The target is a winged helix DNA-binding domain-containing protein from Methanococcus maripaludis.

Target sequence: MLIETLGKKHVREILDLLNFHERVYFGEICEHVAINKGNLSKILNLLVSFKILKKEEEEEGKKLNKTYYSLTDFGKEAYSLYDIEKEIENKYSFE

Starting minibinder sequence: SSEEYREIREAIEAYKRRIRRLIRLTREMDGDEDGEEIIRDLEDHLEYLDELEEEVEREEEQQ

Here is the predicted structure of the unmutated complex.
């Protein structure tokens, strides 16, 4: 459920960070978002499966790769829904 | 006021335009089962927004 996934608190925080920076490595995302690494990994993989993010692995010397995430063009368009959704909520009271 | 209801309807229409653009982008990437699920979810959301627009119109008529 793409729209439902965008409505989750941690997702908005992750996408805010990735909209501000062109790409961010996993460890840095984990530091900025108050979420454990296991749950962060699951959310990021879900966002990749929805085509919102793309994932890049880069070799660091001769050791394990660092994993980086960035918004796709589709992801940037989906991210733009937050501003409009907030505008509707500010102007329309659901009762 | 009628200006407030107009602004709400305009915001809903802008949201629908973004949803339609997302559908178009998904179709351009084309052909897999993930894309079909995304389009179905987005189309369901367009139906919700249509219902929301109707609710806003009903509330304005009751002013």
């Amino acid at each position: 459920m793409l729209i439902e996934t965008l409505g989750k608190k941690h997702v908005r925080e992750i996408l805010d960070l990735l909209n501000f920076h062109e790409r961010v490595y996993f460890g840095e995302i984990c530091e900025h978002v108050a979420i454990n690494k296991g749950n962060l990994s699951k959310i990021l993989n879900l966002l990749v499966s929805f085509k919102i993010l793309k994932k890049e692995e880069e070799e660091e010397g001769k050791k394990l790769n660092k994993t980086y995430y960035s918004l796709t063009d589709f992801g940037k368009e989906a991210y733009s829904l937050y501003d409009i959704e907030k505008e509707i909520e500010n102007k329309y009271s659901f009762e | 006021s009628s200006e407030e209801y107009r602004e709400i309807r305009e915001a809903i229409e802008a949201y629908k335009r973004r949803i339609r653009r997302l559908i178009r982008l998904t179709r351009e990437m084309d052909g897999d089962e993930d894309g079909e699920e995304i389009i179905r979810d987005l189309e369901d959301h367009l139906e919700y927004l249509d219902e929301l627009e109707e609710e806003v119109e009903r509330e304005e008529e009751q002013q």

Nothing here is measured; every structure and outcome is a computed prediction.

How is the variant with binder mutations Arg18 to Lys and Glu54 to Ala predicted to bind, compared with the starting design?

Result: It is predicted to bind more tightly and becomes the working design. On the binder's first helix, Lys18 keeps arginine's hydrogen bond to target Ser80 and its packing against Leu81 and Ile84. It also rests against target Ser80 and forms a salt bridge with target Glu77. Binder position 54, on the second helix, has no lasting contact either way, so the new charge pair is the likelier cause, though the mutations are not tested separately.

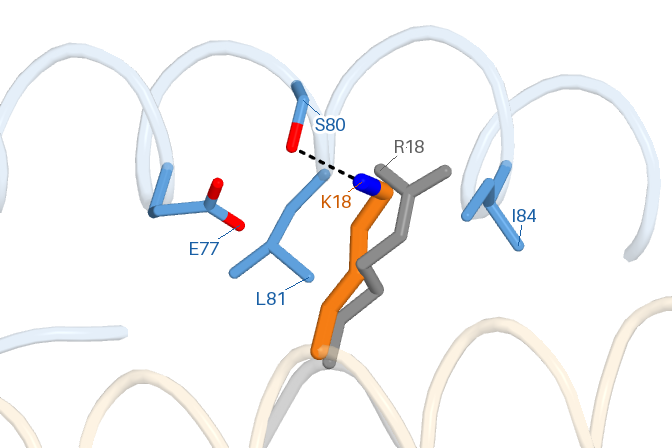
Arg18 to Lys, with the old side chain in gray, the new one in orange, and target Glu77, Ser80, Leu81 and Ile84 in blue. Here and below, any dashes link polar atoms that lie close in one sampled model; some don't hold up in repeat predictions, and the text doesn't count them.

Is there any predicted binding benefit from Lys18 to Leu with Met29 to Gln?

Result: None. The pair is a predicted liability, and the binder cannot be placed reliably on the target. Leucine cannot reproduce lysine's polar bonds to target Glu77 and Ser80, while glutamine puts an amide in the binder's loop where methionine lay against target Lys51 and Phe74. Either loss could be responsible.

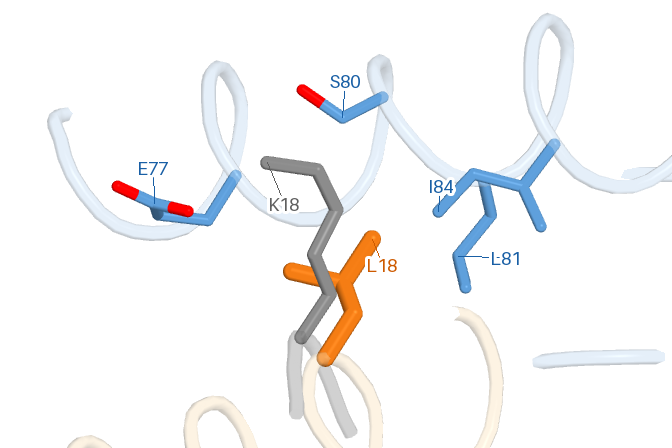
Lys18 to Leu, with target Glu77, Ser80, Leu81 and Ile84.

What is the expected binding outcome of Arg21 to Ala?

Result: Likely comparable to the working design, which stays unchanged. Arg21, on the binder's first helix, lies against target Glu77 and forms a salt bridge with it, whereas alanine hardly reaches it. The bridge seems dispensable, perhaps because water competes well for such charges.

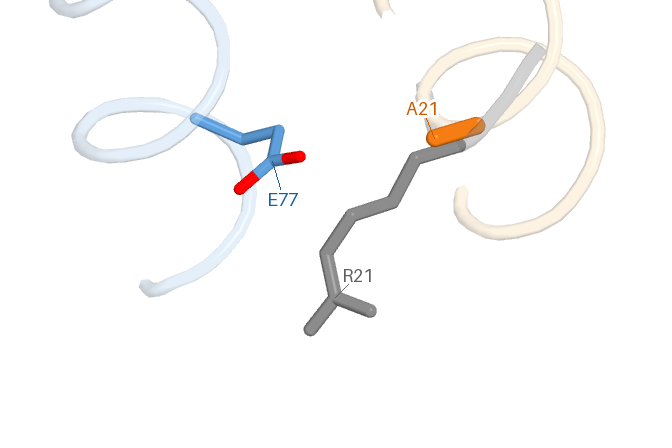
Arg21 to Ala, with target Glu77.

Can the Asp41 to Tyr variant out-bind the working design in prediction?

Result: No, it is predicted to fall far short. Asp41, on the binder's second helix, touches target Met1 and hydrogen-bonds to the backbone of target Leu2 and Ile3. A small carboxylate suits exposed backbone amides at the start of a helix, and a bulky ring probably cannot take its place. The variant has no dependable docked structure to confirm this.

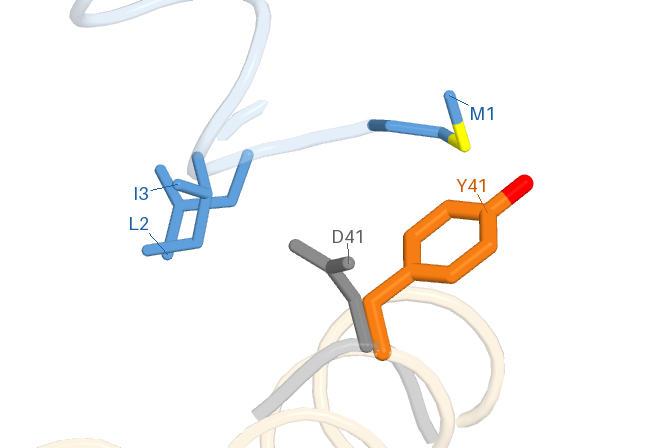
Asp41 to Tyr, with target Met1, Leu2 and Ile3.

How does the variant with Asp34 to Ile and Gly35 to Asn compare with the working design?

Result: Its modelled binding is tighter, and both mutations are carried forward. The old residues, early in the binder's second helix, only graze the target. Now Ile34 packs against target Phe50 and Asn35 hydrogen-bonds to target Lys51, although binder Ile38 loses touch with that lysine. A hydrophobic partner for the ring and a polar one for the lysine may both contribute.

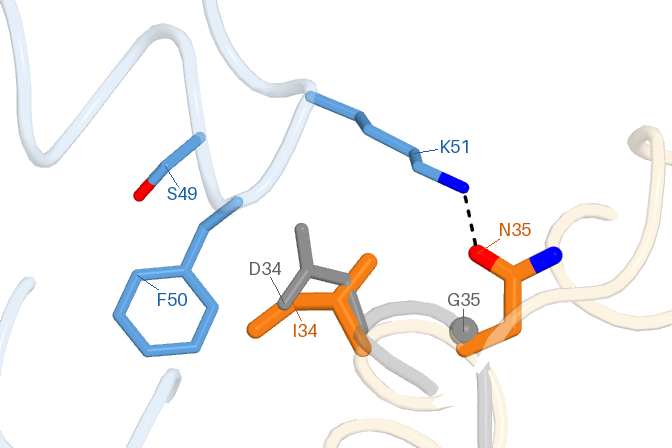
Asp34 to Ile and Gly35 to Asn, with target Ser49, Phe50 and Lys51.

Is any binding benefit expected from Leu22 to Phe with Glu55 to Ile?

Result: None. The pair is a large predicted liability, leaving the binder's placement uncertain. Binder Leu22 nestles among target Phe74, Glu77, Ala78 and Leu81, whereas binder Glu55 merely brushes target Tyr92. The likelier problem is a rigid ring crowding a site that fits leucine, but neither mutation is isolated.

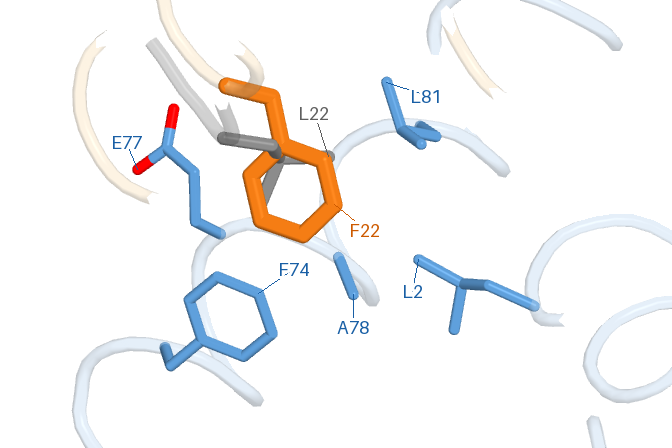
Leu22 to Phe, with target Leu2, Phe74, Glu77, Ala78 and Leu81.

What binding outcome is expected from Ala11 to Leu?

Result: Likely improved, so Leu11 joins the working design. Alanine at this first-helix position already meets target Glu87 and Ile88, and leucine extends the contact to target Lys91. The larger side chain presumably covers more of the isoleucine and the hydrocarbon stems of its charged neighbours, outweighing the contact lost between binder Ile12 and target Ile88.

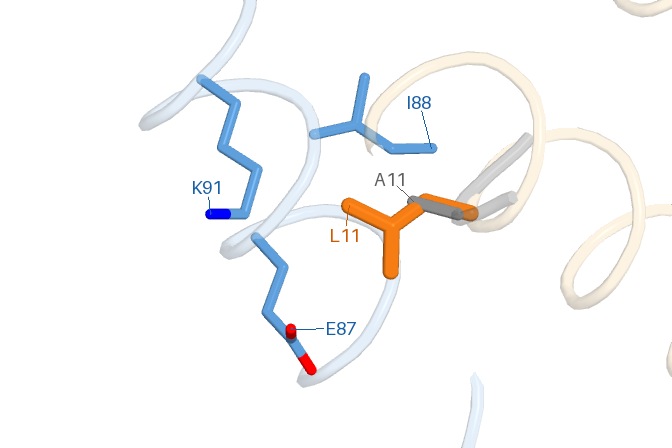
Ala11 to Leu, with target Glu87, Ile88 and Lys91.

Is the variant with Leu11 to Ile and Arg21 to Lys predicted to out-bind the working design?

Result: No, its computed binding falls short. Ile11 meets the same target residues as leucine, and Lys21 keeps the salt bridge to target Glu77. Binder Lys18 stops packing against target Ser80, but otherwise the contacts offer little explanation. Isoleucine branches next to the backbone, which may suit this helix less well.

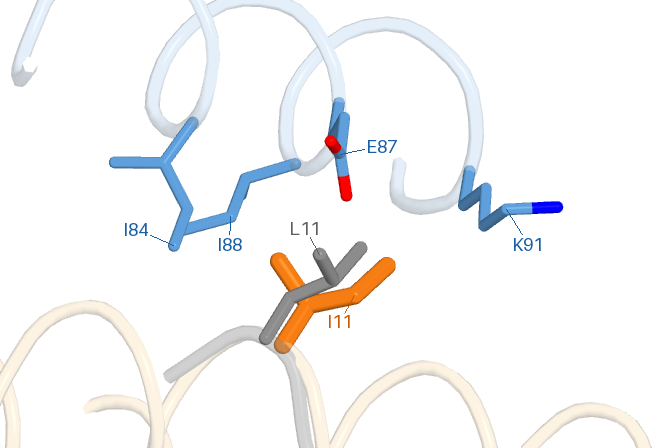
Leu11 to Ile, with target Ile84, Glu87, Ile88 and Lys91.

How does the variant with Leu11 to Met and Leu22 to Asn fare against the working design?

Result: It is predicted to bind far more weakly. Met11 retains leucine's partners. Asn22 gains a hydrogen bond to the backbone of target Ala78 but no longer packs against that residue or target Leu81. Nearby, binder Lys18 loses its bridge to target Glu77, and binder Ile19 and Met29 part from target Leu81 and Phe74, respectively. This suggests that a polar residue at position 22 unsettles the surrounding hydrophobic patch.

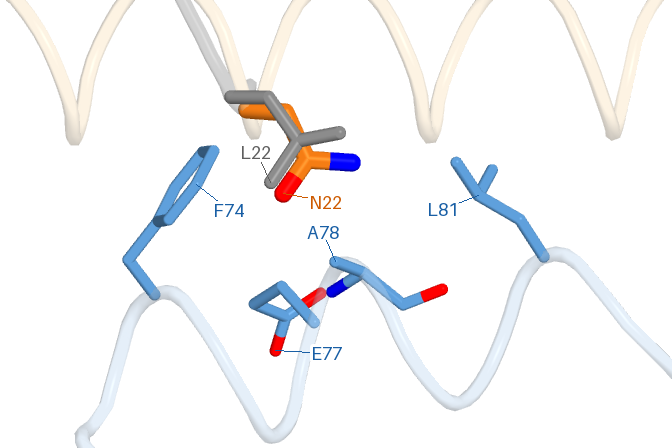
Leu22 to Asn, with target Phe74, Glu77, Ala78 and Leu81.

Is there any computed binding benefit from combining Leu25 to Met, Glu37 to Met and Ile38 to Asn?

Result: Yes, a predicted benefit, and all three are kept. On the binder's first helix, Met25 adds target Asp73 to leucine's partners, Phe74 and Glu77. On the second, Met37 lies against target Phe50, which glutamate scarcely reached. Asn38 trades packing against target Phe50 and Phe74 for contact with target Leu2 and a hydrogen bond to the Phe50 backbone. Binder Asp41 also settles against target Ile3. Covering the ring while satisfying nearby backbone plausibly helps, but no single mutation can take the credit.

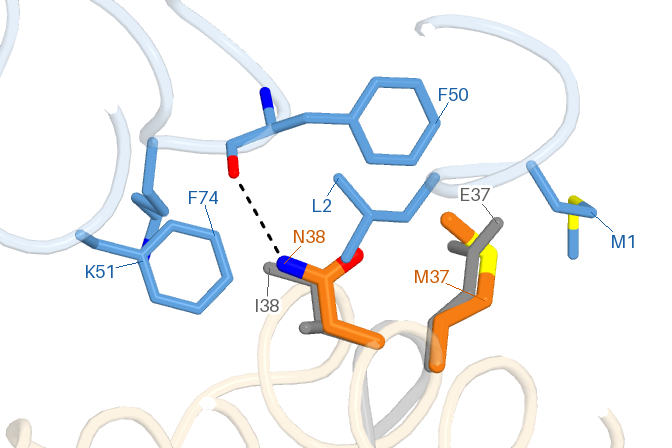
Ile38 to Asn and Glu37 to Met, with target Met1, Leu2, Phe50, Lys51 and Phe74.

What is the expected binding outcome of Glu7 to Pro, Lys18 to Arg and Arg21 to Glu together?

Result: Likely impaired relative to the working design. Pro7 gives up the salt bridge to target Lys91 and may strain the binder's first helix. Arg18 keeps the hydrogen bond to target Ser80, while Glu21 replaces the bridge to target Glu77 with a like charge. Since alanine is tolerated at position 21, any harm there more likely comes from repulsion than from the missing bridge.

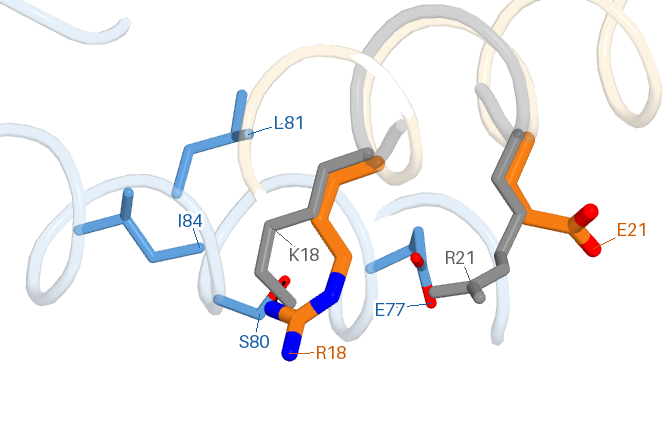
Lys18 to Arg and Arg21 to Glu, with target Glu77, Ser80, Leu81 and Ile84.

Can the variant with Met25 to Leu and Leu52 to Ala be expected to out-bind the working design?

Result: No, it is predicted to fall short. Leu25 does not reach target Asp73, and Ala52, on the second helix, loses leucine's contact with target Phe94. Binder Ile34 also comes away from target Phe50. Both mutations shorten a side chain, so thinner packing is a reasonable explanation.

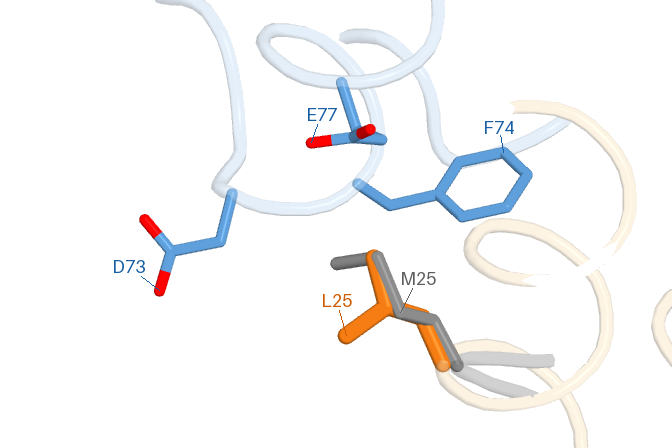
Met25 to Leu, with target Asp73, Phe74 and Glu77.

How does the variant with Glu7 to Asp, Leu22 to Ile and Leu52 to Ile compare with the working design?

Result: Its modelled binding is far weaker. The shorter Asp7 loses the bridge to target Lys91, and Ile22 loses target Ala78, while Ile52 still meets target Phe94. Elsewhere, binder Met25 leaves target Asp73, binder Asn38 moves its hydrogen bond from the backbone of target Phe50 to that of Leu2, and binder Leu42 gains target Ile3. Each mutation preserves chemical character, so reach and shape appear to matter in their own right.

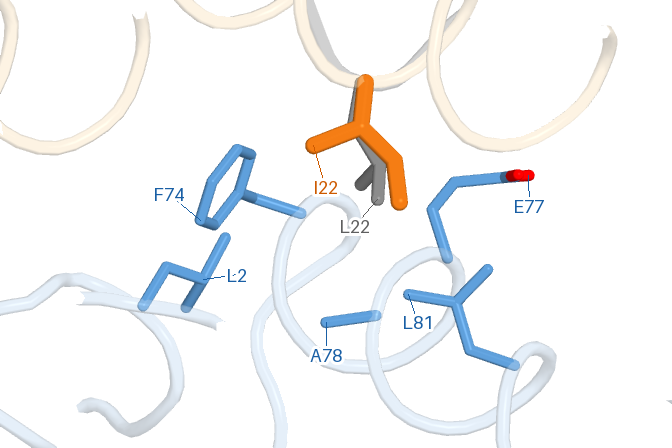
Leu22 to Ile, with target Leu2, Phe74, Glu77, Ala78 and Leu81.

Is any binding benefit predicted from Leu11 to Glu, Asp41 to Phe and Glu59 to Gln?

Result: None. They are a large predicted liability, and no trustworthy complex emerges. Glu11 would put a charge against target Ile84 and Ile88, beside the like-charged target Glu87. Phe41 cannot make aspartate's hydrogen bonds to the target backbone, echoing the tyrosine variant. Gln59 could in principle keep glutamate's hydrogen bond to target Tyr92, making it the least likely culprit.

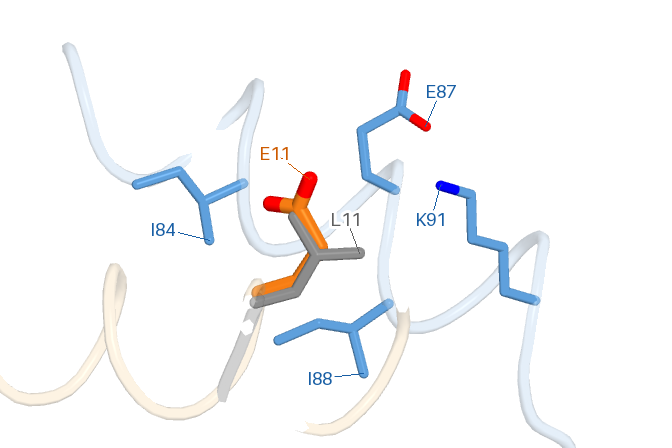
Leu11 to Glu, with target Ile84, Glu87, Ile88 and Lys91.

What binding outcome is expected from Met25 to His?

Result: Likely comparable, and the working design keeps methionine. Histidine also lies against target Asp73, Phe74 and Glu77, and adds a hydrogen bond to Glu77. Binder Arg21 meanwhile loses its apparently dispensable bridge to that residue. Covering this patch may matter more than which polar bonds form there.

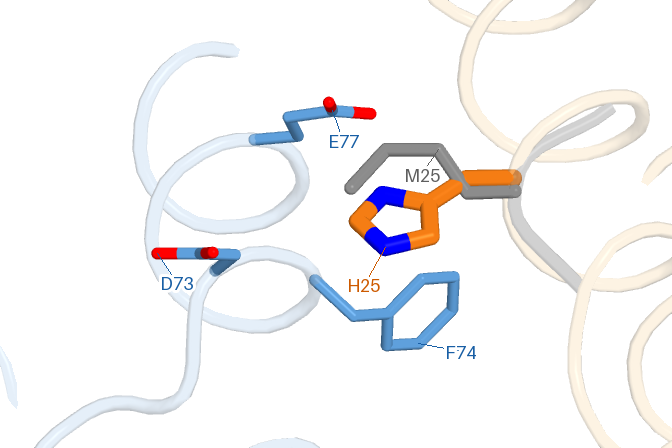
Met25 to His, with target Asp73, Phe74 and Glu77.

Can the variant with Glu55 to Asp and Val56 to Thr out-bind the working design in prediction?

Result: No, it is a predicted tie and is not adopted. Late in the binder's second helix, either acid at position 55 only skims target Tyr92. Threonine, close to valine in shape, preserves the packing against that ring, which may explain the tolerance.

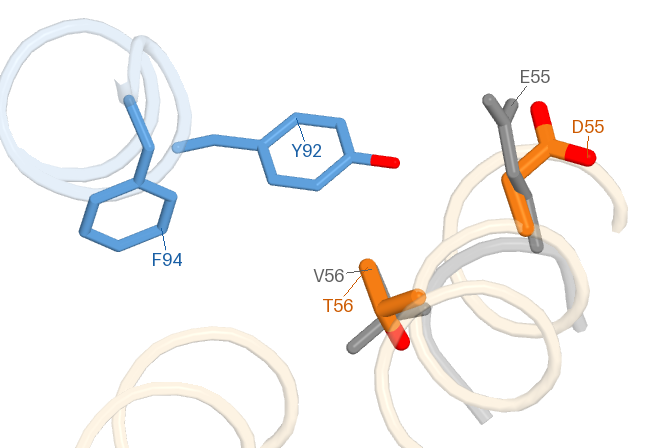
Val56 to Thr and Glu55 to Asp, with target Tyr92 and Phe94.

How does the Thr26 to Leu variant fare against the working design?

Result: It is predicted to bind more tightly and is carried forward. Threonine, late in the binder's first helix, hardly reaches target Phe74, whereas leucine packs against the ring. Binder Ile34 and Asn35 gain packing with target Ser49 and Lys51, respectively, and binder Asn38 shifts its hydrogen bond from the backbone of target Phe50 to that of Leu2. Better burial of the ring probably helps, as may leucine's preference for helices.

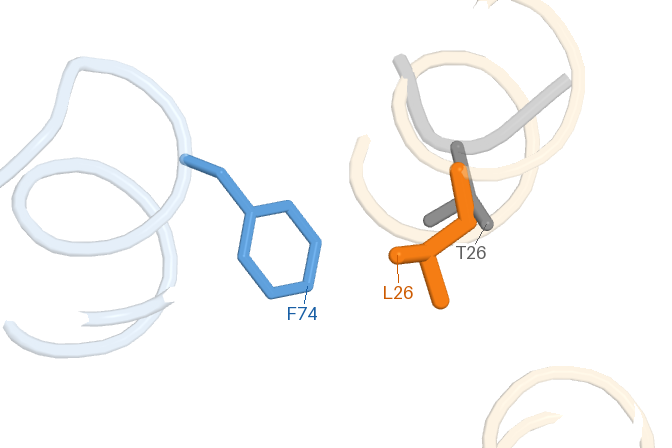
Thr26 to Leu, with target Phe74.

Is there any predicted binding benefit from Leu22 to Met with Met37 to Ile?

Result: No benefit and no harm are predicted, so neither is kept. Met22 retains leucine's contacts with target Phe74, Glu77, Ala78 and Leu81. A flexible hydrophobic chain apparently fits where phenylalanine, asparagine and isoleucine may not. Ile37 holds on to target Met1 but loses Phe50, with no evident net cost.

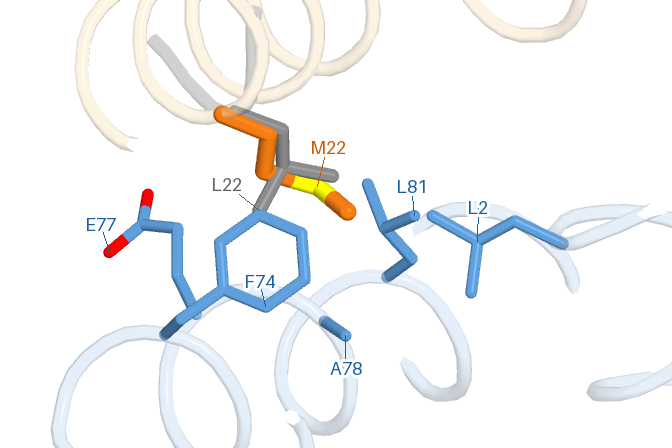
Leu22 to Met, with target Leu2, Phe74, Glu77, Ala78 and Leu81.

What is the expected binding outcome of Arg21 to His with His45 to Phe?

Result: Likely comparable, and the working design stands. His21 touches target Glu77 without a salt bridge, and Phe45, on the second helix, rests against target Ile3 as histidine did. Binder Lys18 also loses its bridge to target Glu77 and its packing against Ser80, suggesting that neither bridge is essential in this setting.

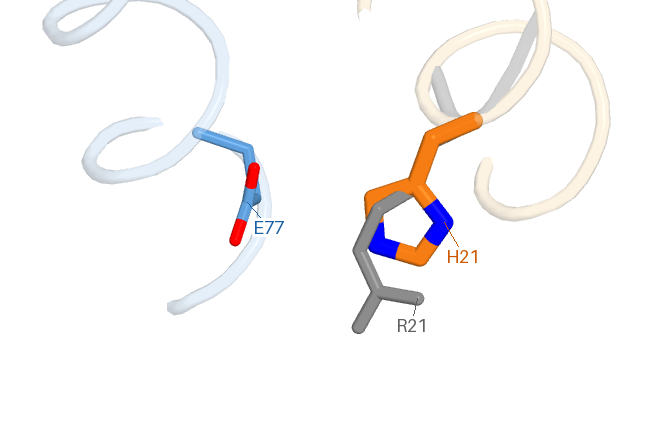
Arg21 to His, with target Glu77.

The best design overall is the one completed by Thr26 to Leu, and it is predicted to bind far better than the start. It also carries Ala11 to Leu, Arg18 to Lys, Leu25 to Met, Asp34 to Ile, Gly35 to Asn, Glu37 to Met, Ile38 to Asn and Glu54 to Ala.

Final sequence: SSEEYREIRELIEAYKRKIRRLIRMLREMDGDEINEMNIRDLEDHLEYLDELEAEVEREEEQQ

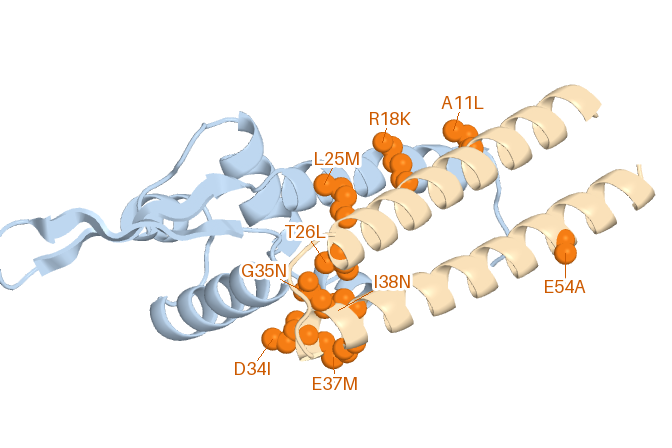
The whole final complex, with the target in pale blue, the binder in pale orange and the side chains that differ from the start as orange spheres.

Against this target, the predictions favor a first helix with a closely fitted hydrophobic face. That means leucine at binder position 11 against target Ile88, leucine or methionine at 22 between target Phe74 and Leu81, and leucine at 26 on target Phe74, with methionine or histidine at 25. Binder Tyr15 and Ile19 fill out this face but are never varied. Along its edge, the predictions lean toward binder Lys18 beside target Glu77 and Ser80, and binder Glu7 reaching target Lys91.

On the second helix, they favor Asp41 and Asn38 for bonding to the target backbone, hydrophobic residues at 34 and 37 near target Phe50 and Met1, and Asn35 for target Lys51. Binder Leu52, Val56 and Glu59 gather around target Tyr92. Binder positions 45, 55 and 56 accept the similarly shaped replacements tried, and 21 can do without its charge.

The predictions argue against aromatic rings at binder position 41 and, less certainly because the mutations come in groups, against aromatic, polar or beta-branched residues at 22, acids at 11 or 21, isoleucine at 11, leucine at 18, and shorter side chains at 7 or 52.